The starting design was a nanobody (VHH) of 113 residues, modelled against a bacterial endonuclease domain-containing protein. All structures and outcomes described here were computed, and none was measured in an experiment. Residues are numbered sequentially along each chain, not by an antibody scheme.

Target sequence: MFTHTERILWHELCGRRLAGLKFRRQYPVGPYIVDFFCAEKKLVIEIDGDSHVDDLEREAIRTEWLENQGFRVMRFTNREVNKLMTSVLDVIKE

Starting design: DVQLVESGGGLVQPGGSLRLSCAASESIISVYRMAWYRQGPGEQRELVAVIYTDGTTLYADSVKGRFTISRDNAKNMVYLLMSNLRPEDTAVYYCNRGDGGPWGQGTQVTVSS

Predicted structure:
């Protein structure tokens, strides 16, 4: 299921709108399905919920696995995407 | 739970500068993303800036180019350097872990001629 936040970020990423980069959504990478993926930058983007209580151990294991495969993992909260979109896009394309 | 203590607020003229500080009661600055929020009179609390453990920073459009978030992991501190302040920056400023809690008492910034 795609959240509102994932939809508004995808609108900015799809169609090579961000610096000509090709993104895919809900893309399988090993045992995980990541929210957004860019092969050219070896970049995984995850949208974390605004939940106060995070599963830090599970997220750390997922991040470590992805990084061991050579991917850079960026995690943004729903609030960051919704409120700081310009800044989010700037750090993604960098 | 972690205690967060903001300081460094005050009264400043438009165009002035202030540096806010956030001291954490535990060594959390190196492990969590940290953020500054602000709440003006009669307004909802709004996200202003975020700093991630890898040094990546995010800013609200209203402050980008004027505010700088930074951290000092050795001192367990987060900072917000505010430059070219405007009356609309008047608010109580809060730091936290980037997703809504825990909250400190905040520090008042007043920008007035």
């Amino acid at each position: 299921m795609f959240t509102h936040t994932e939809r508004i970020l995808w609108h900015e990423l799809c169609g090579r709108r961000l610096a000509g980069l090709k993104f895919r959504r809900q893309y399988p990478v090993g045992p995980y399905i990541v929210d957004f993926f860019c092969a050219e930058k070896k970049l995984v983007i995850e949208i974390d919920g605004d939940s106060h209580v995070d599963d830090l151990e599970r997220e750390a294991i997922r991040t470590e696995w992805l990084e061991n495969q050579g991917f850079r993992v960026m995690r943004f909260t729903n609030r960051e995407v919704n409120k700081l979109m310009t800044s989010v896009l700037d750090v993604i394309k960098e | 739970d972690v205690q967060l203590v903001e300081s460094g607020g005050g009264l400043v003229q438009p165009g002035g500068s202030l540096r806010l500080s956030c001291a954490a009661s535990e060594s959390i600055i190196s492990v969590y993303r940290m953020a500054w929020y602000r709440q003006g009179p009669g307004e909802q609390r709004e996200l202003v800036a975020v700093i991630y453990t890898d040094g990546t920073t995010l800013y609200a459009d209203s402050v980008k180019g004027r505010f700088t978030i930074s951290r000092d992991n050795a001192k367990n501190m987060v900072y917000l350097l505010m430059s070219n302040l405007r009356p609309e920056d008047t608010a109580v400023y809060y730091c936290n872990r980037g997703d809504g809690g825990p909250w400190g008492q905040g520090t008042q910034v007043t920008v007035s001629s």

The binder sat against a helical stretch of the target and a neighbouring strand, mainly through CDR2 and the framework. In CDR2, L58 lay among target F76, E80, L84, S87, V88 and V91, with V50 against target E80 and T56 against target V91. Binder Y52 hydrogen-bonded to target E80 and the R75 backbone, and the backbone of binder Y59 to target S87. In the framework, L47 rested on target R79, E80 and L84, D61 hydrogen-bonded to target T86, and K64 formed a salt bridge with target D90. Each variant was made from the template, meaning the best design so far, and compared with it.

The first variant combined V to N at position 50 with G to Q at position 101. V50 had rested on target E80, while G101 in CDR3 had no lasting contact. According to the prediction, this variant bound far worse than the template. It could not be placed reliably on the target. A polar amide may have suited the space beside E80 poorly, although the lost glycine could also have mattered.

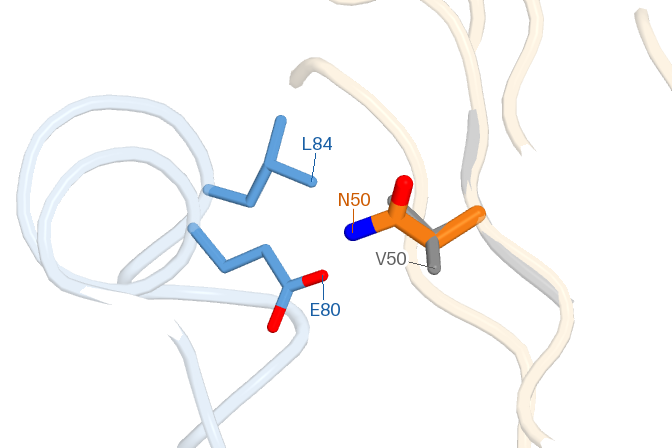
V to N at position 50, overlaid on the template near target E80 and L84, with the old side chain gray, the new one orange and target residues blue. In every panel, a dashed line is a polar contact in that particular model; the discussion ignores those that don't recur across predictions.

Next came R to T at position 33 and L to A at position 58. R33 in CDR1 had only grazed target T77 and E80, whereas L58 had nestled between target F76 and the helix. Modeling suggested that the binder lost much of its affinity. No dependable binding geometry emerged. Alanine is too short to fill a leucine's place, which offered a likely explanation, though the arginine was removed too.

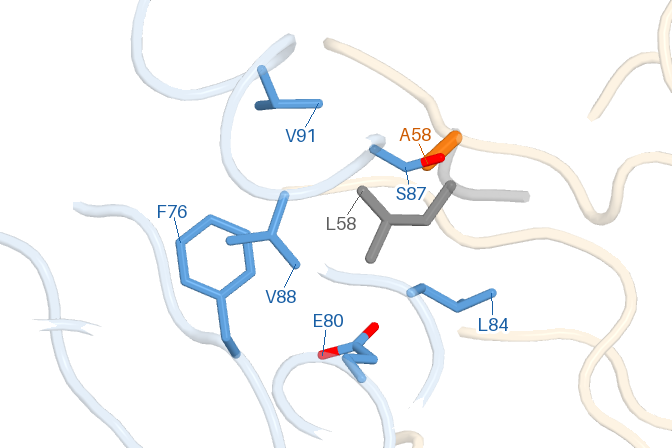
L to A at position 58, with target F76, E80, L84, S87, V88 and V91.

Another variant changed CDR3, with G to N at position 98 and P to A at position 102. Neither old residue had touched the target consistently. With these edits, the binder appeared in the model to bind about as tightly. N98 brushed target T77 and E80, A102 stayed clear, and binder R33 gained a hydrogen bond to the target's R75 backbone. These additions apparently counted for little, and the edits were not kept.

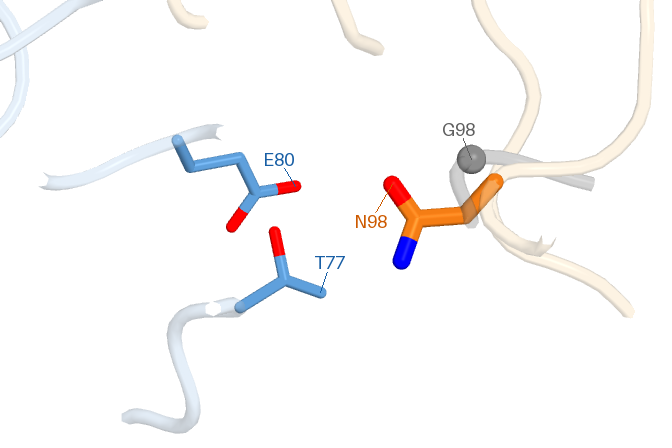
G to N at position 98, with target T77 and E80.

Y to L at position 59 was then paired with D to W at position 99. Y59 had bonded to target S87 through its backbone, and D99 in CDR3 had lightly touched target D50 and R79. The prediction put binding far below the template's. The binder's position became uncertain. Leucine can make the same backbone bond, so suspicion fell more on replacing a small acid with a bulky ring beside the target's arginine.

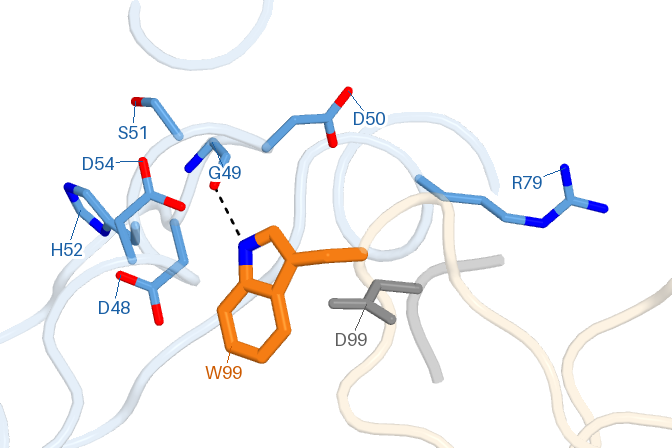
D to W at position 99, with target D48 through H52, D54 and R79.

The following variant carried D to Q at position 54 and L to H at position 58. Binder D54 had no stable partner, while L58 had lain against target F76, L84, V88 and their neighbours. Modeling indicated a large loss of affinity and gave no trustworthy complex. Histidine's flat, polar ring was probably a poor substitute for leucine on this largely hydrophobic surface, though its effect was not isolated.

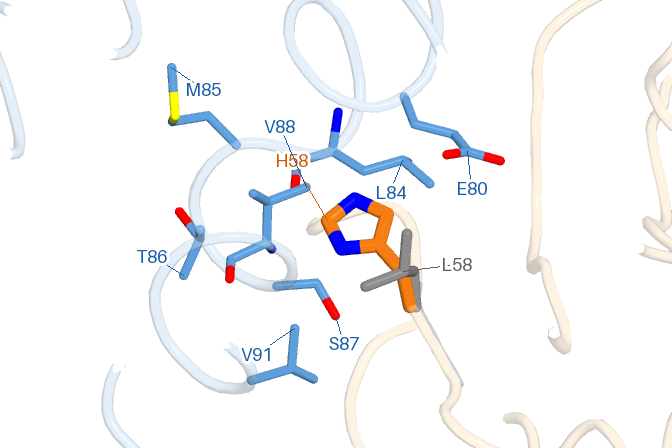
L to H at position 58, overlaid on the template with target E80, L84 through V88, and V91.

L to K at position 58 came with G to K at position 100. The leucine had covered the target's hydrophobic patch, and the CDR3 glycine had made no regular contact. With both lysines, the binder was predicted to bind much less tightly. It found no well-defined position. Burying a charge is costly, and the nearby target E80 apparently did not compensate.

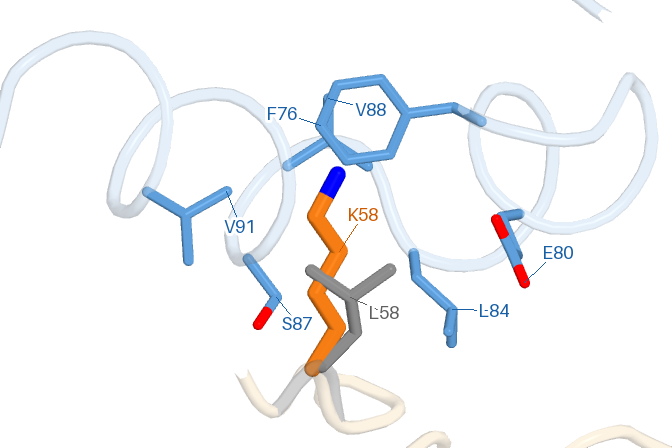
L to K at position 58, overlaid on the template with target F76, E80, L84, S87, V88 and V91.

V to H at position 50 was tried alongside P to T at position 102. Of the old residues, only V50 had a steady contact, with target E80. According to the prediction, binding was far weaker than the template's. The model could not settle on an arrangement. Since position 102 had already accepted alanine, the larger, more polar histidine was the likelier cause.

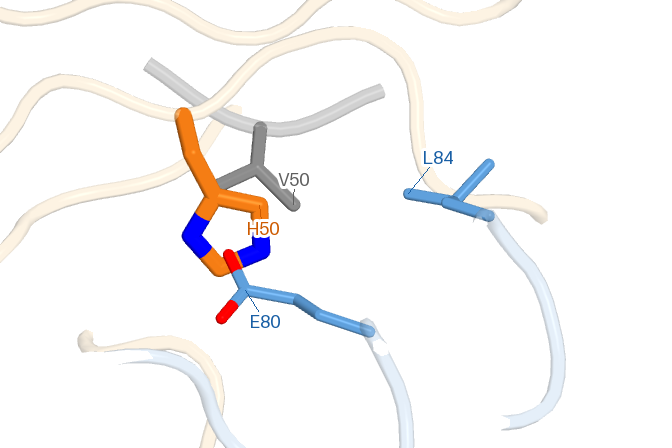
V to H at position 50, with target E80 and L84.

The next pair was L to D at position 58 and D to Y at position 99. L58 had sat on the patch around target L84, and D99 just within reach of target D50 and R79. Modeling suggested a steep fall in affinity, with no reliable placement. Both edits were plausible causes: one put a negative charge among hydrophobic residues and near target E80, and the other removed one near target R79.

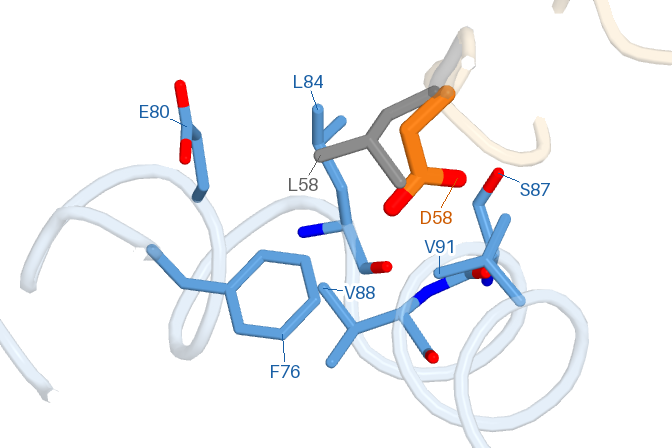
L to D at position 58, overlaid on the template with target F76, E80, L84, S87, V88 and V91.

One variant made the same edit twice, Y to E at position 32 and Y to E at position 52. Y32 in CDR1 had leaned on target L56, and Y52 had hydrogen-bonded to target E80 and the R75 backbone. With the glutamates, the modelled binder appeared to bind far less tightly. Its orientation was unresolved. Aromatic surface was lost at both sites, and binder E52 may also have repelled target E80.

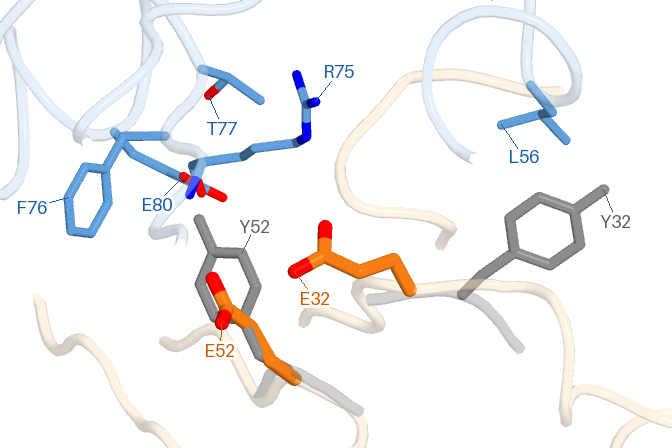
Y to E at positions 52 and 32, overlaid on the template with target L56, R75, F76, T77 and E80.

G to E at position 98 was combined with D to Y at position 99. G98 had no persistent contact, and D99 had skimmed target D50 and R79. This variant was predicted to bind far worse than the template. Y99 did lie against target R79, while E98 found no steady partner. The ring contact perhaps could not replace an acid near the arginine, or the loop may have needed the flexibility of its glycine.

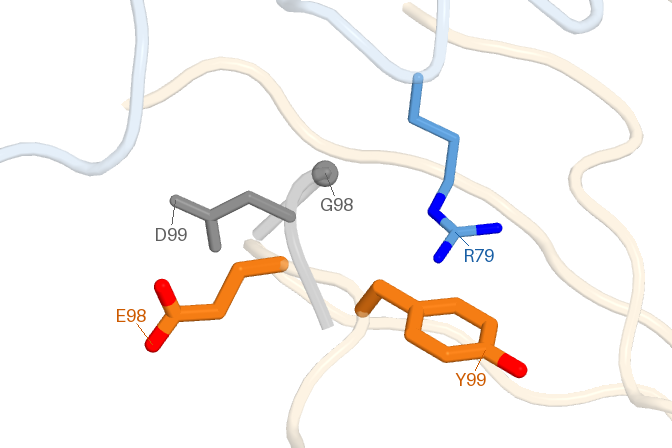
D to Y at position 99 and G to E at position 98 near target R79, with the template overlaid on the variant.

In CDR2, Y to F at position 52 was joined by L to Q at position 58. Y52 had bonded to target R75 and E80, and L58 had filled the space between target F76 and the helix. Modeling pointed to a large drop in affinity. No convincing complex formed. A polar residue at position 58 could have explained this alone, so the variant said little about the tyrosine's hydroxyl.

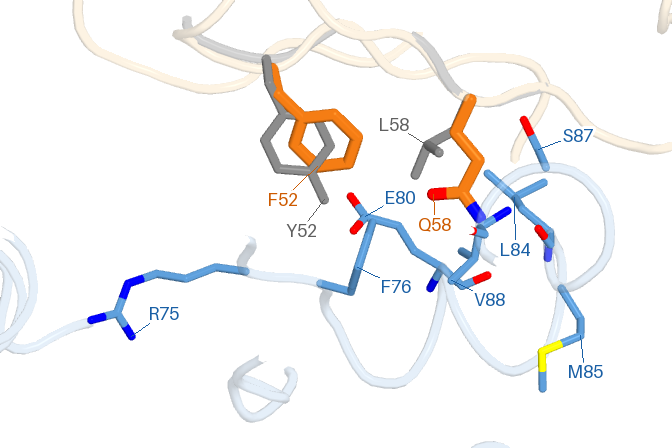
L to Q at position 58 and Y to F at position 52, overlaid on the template with target R75, F76, E80, L84, M85, S87 and V88.

Then came V to Q at position 50 and D to S at position 99. The valine had pressed on target E80, and the aspartate had been in marginal contact with target D50 and R79. With these edits, predicted binding was much weaker, and the binder's location was unclear. Both repeated earlier themes, a polar residue at position 50 and no charge at position 99, and their effects could not be separated.

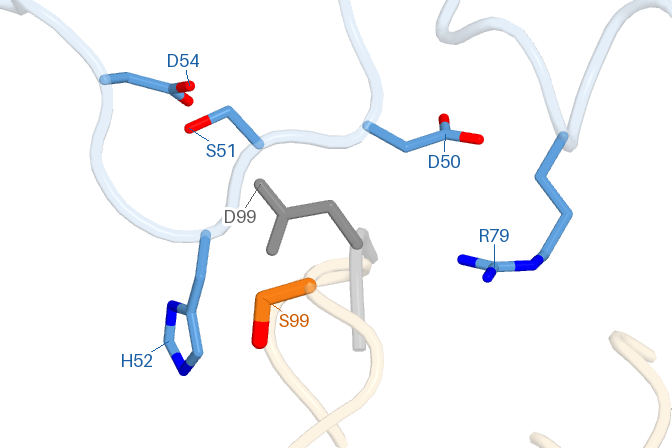
D to S at position 99, overlaid on the template with target D50, S51, H52, D54 and R79.

V to F at position 50 and L to F at position 58 were tested together. Both old residues had touched target E80, with L58 also reaching the hydrophobic patch. According to the prediction, the variant bound far worse than the template. It had no secure placement. Hydrophobicity alone was evidently not enough, probably because the rings crowded a space that fitted smaller, branched side chains.

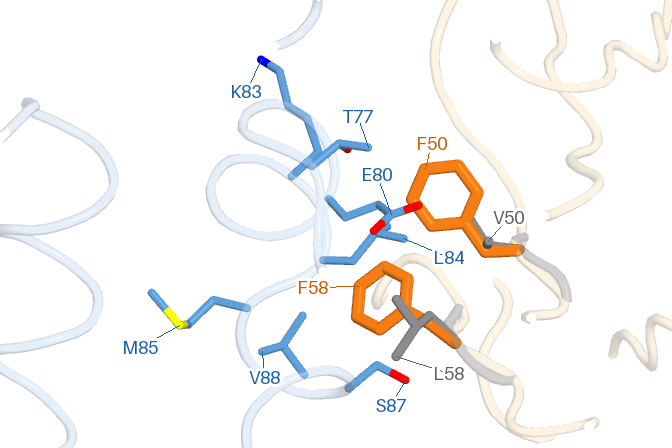
L to F at position 58 and V to F at position 50, overlaid on the template with target T77, E80, K83, L84, M85, S87 and V88.

Y to T at position 59 was accompanied by P to Q at position 102. Y59 had made its backbone bond to target S87, and P102 had no firm contact. Modeling suggested that the binder roughly retained its affinity. T59 kept the bond, and Q102 remained off the interface. A main-chain contact can survive a change of side chain, which likely explained the tolerance. The template stayed unchanged.

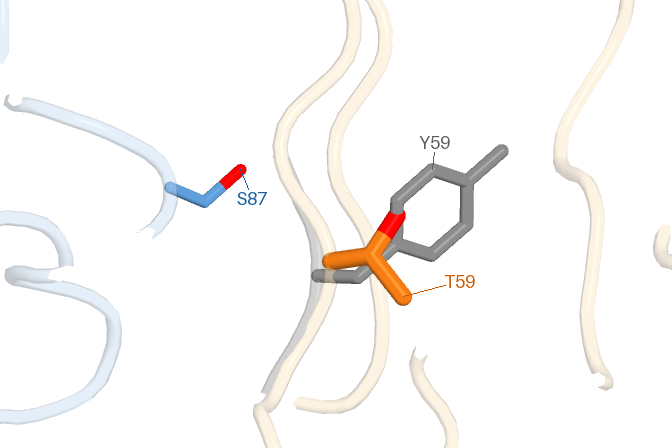
Y to T at position 59, with target S87.

A related variant had Y to S at position 59 and D to W at position 99. These replaced the residue bonded to target S87 and the one grazing target D50 and R79. With this pair, the binder was expected to bind far less tightly. The model left its position in doubt. Because threonine had been tolerated at position 59, the tryptophan was the stronger suspect, though it was never tested alone.

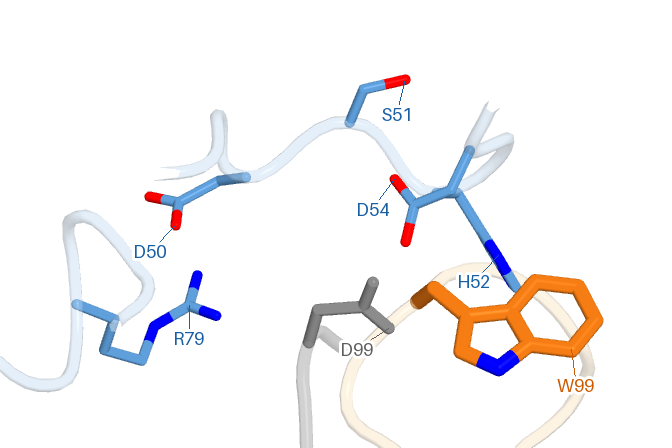
D to W at position 99, overlaid on the template with target D50, S51, H52, D54 and R79.

T to D at position 53 was next paired with D to E at position 99. T53 in CDR2 had no sustained contact, and D99 had only just reached target D50 and R79. The variant was predicted to bind better than the template. E99 now lay against target R79, while D53 still had no steady partner. Glutamate keeps the charge and adds a methylene, which plausibly improved its reach, although D53 may have helped indirectly. Both edits entered the template.

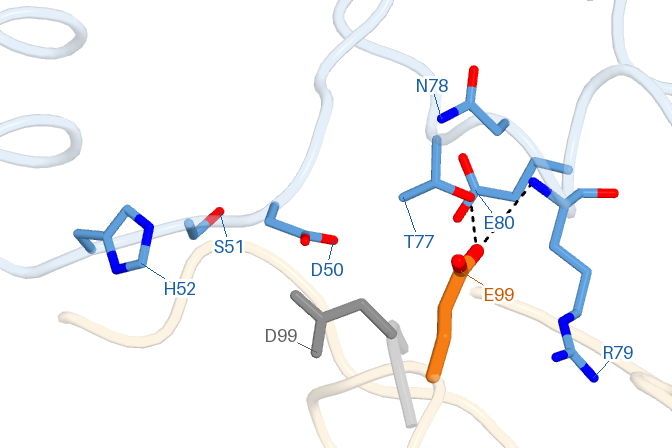
D to E at position 99, with target D50, S51, H52 and T77 through E80.

On this template, M to L at position 34 was combined with Y to F at position 52. M34 in CDR1 had no steady contact, and Y52 had hydrogen-bonded to target E80 and the R75 backbone. Modeling suggested that the binder gained affinity. F52 gave up those bonds and settled against target F76, while binder R33 picked up a hydrogen bond to the R75 backbone. Aromatic packing and this replacement bond may have outweighed the lost hydroxyl. L34 stayed off the interface, though an internal effect was possible. Both edits were carried forward.

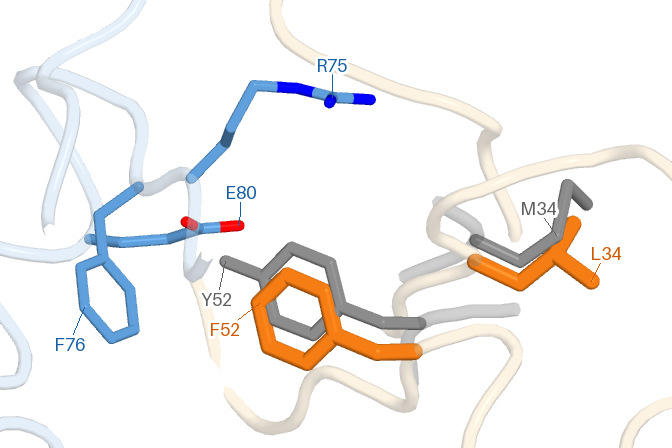
Y to F at position 52 and M to L at position 34, with target R75, F76 and E80.

F to M at position 52 was then tried with E to S at position 99. F52 had rested on target F76, and in this template E99 had a hydrogen bond to target T77 and a salt bridge with target R79. With these edits, the binder appeared in the model to bind less tightly. M52 still met F76, but S99 only brushed R79. Binder Y32 lost its bond to the target's R75 backbone, and binder D54 and T56 lost theirs to target R72. New bonds from binder Y37 to target R79 and binder D61 to target T86 did not make up the difference. The missing salt bridge was a likely cause, though methionine may have contributed, and neither edit was kept.

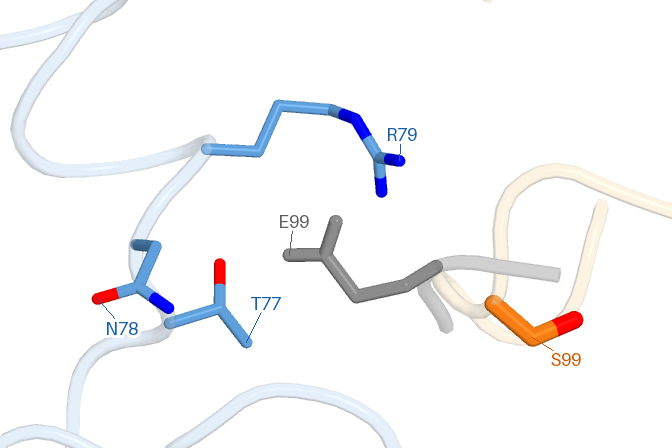
E to S at position 99, with target T77, N78 and R79.

The best design therefore carried M to L at position 34, Y to F at position 52, T to D at position 53 and D to E at position 99. It was predicted to bind far better than the start, with a confidently modelled interface.

Final design: DVQLVESGGGLVQPGGSLRLSCAASESIISVYRLAWYRQGPGEQRELVAVIFDDGTTLYADSVKGRFTISRDNAKNMVYLLMSNLRPEDTAVYYCNRGEGGPWGQGTQVTVSS

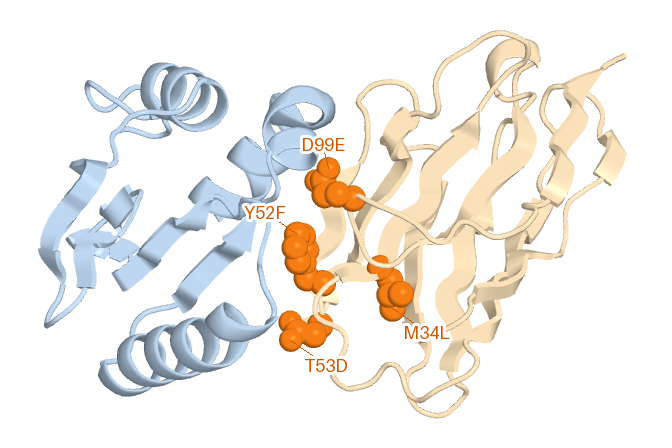
The final complex, with the target pale blue, the binder pale orange and the side chains that differ from the start as orange spheres.

For this target, the predictions favored a closely fitted hydrophobic centre: binder L58 on the patch around target F76, L84, V88 and V91, flanked by L47 and V50, with F52 against target F76. Around it they favored complementary charges, with binder E99 at target R79, R33 at target E80, D54 at target R72 and K64 at target D90. Binder Y32 and R33 also bonded to the target's R75 backbone. Position 59 reached target S87 through its main chain and accepted threonine, and position 102 had some freedom.

Edits always came in pairs, so individual assignments remain inferences. Still, every variant that replaced V50 or L58, or removed the acid at position 99, was predicted to bind worse. The predictions thus favored keeping modest aliphatic side chains at positions 50 and 58, avoiding polar, charged or aromatic ones there, and giving position 99 an acid long enough to reach the target's R79.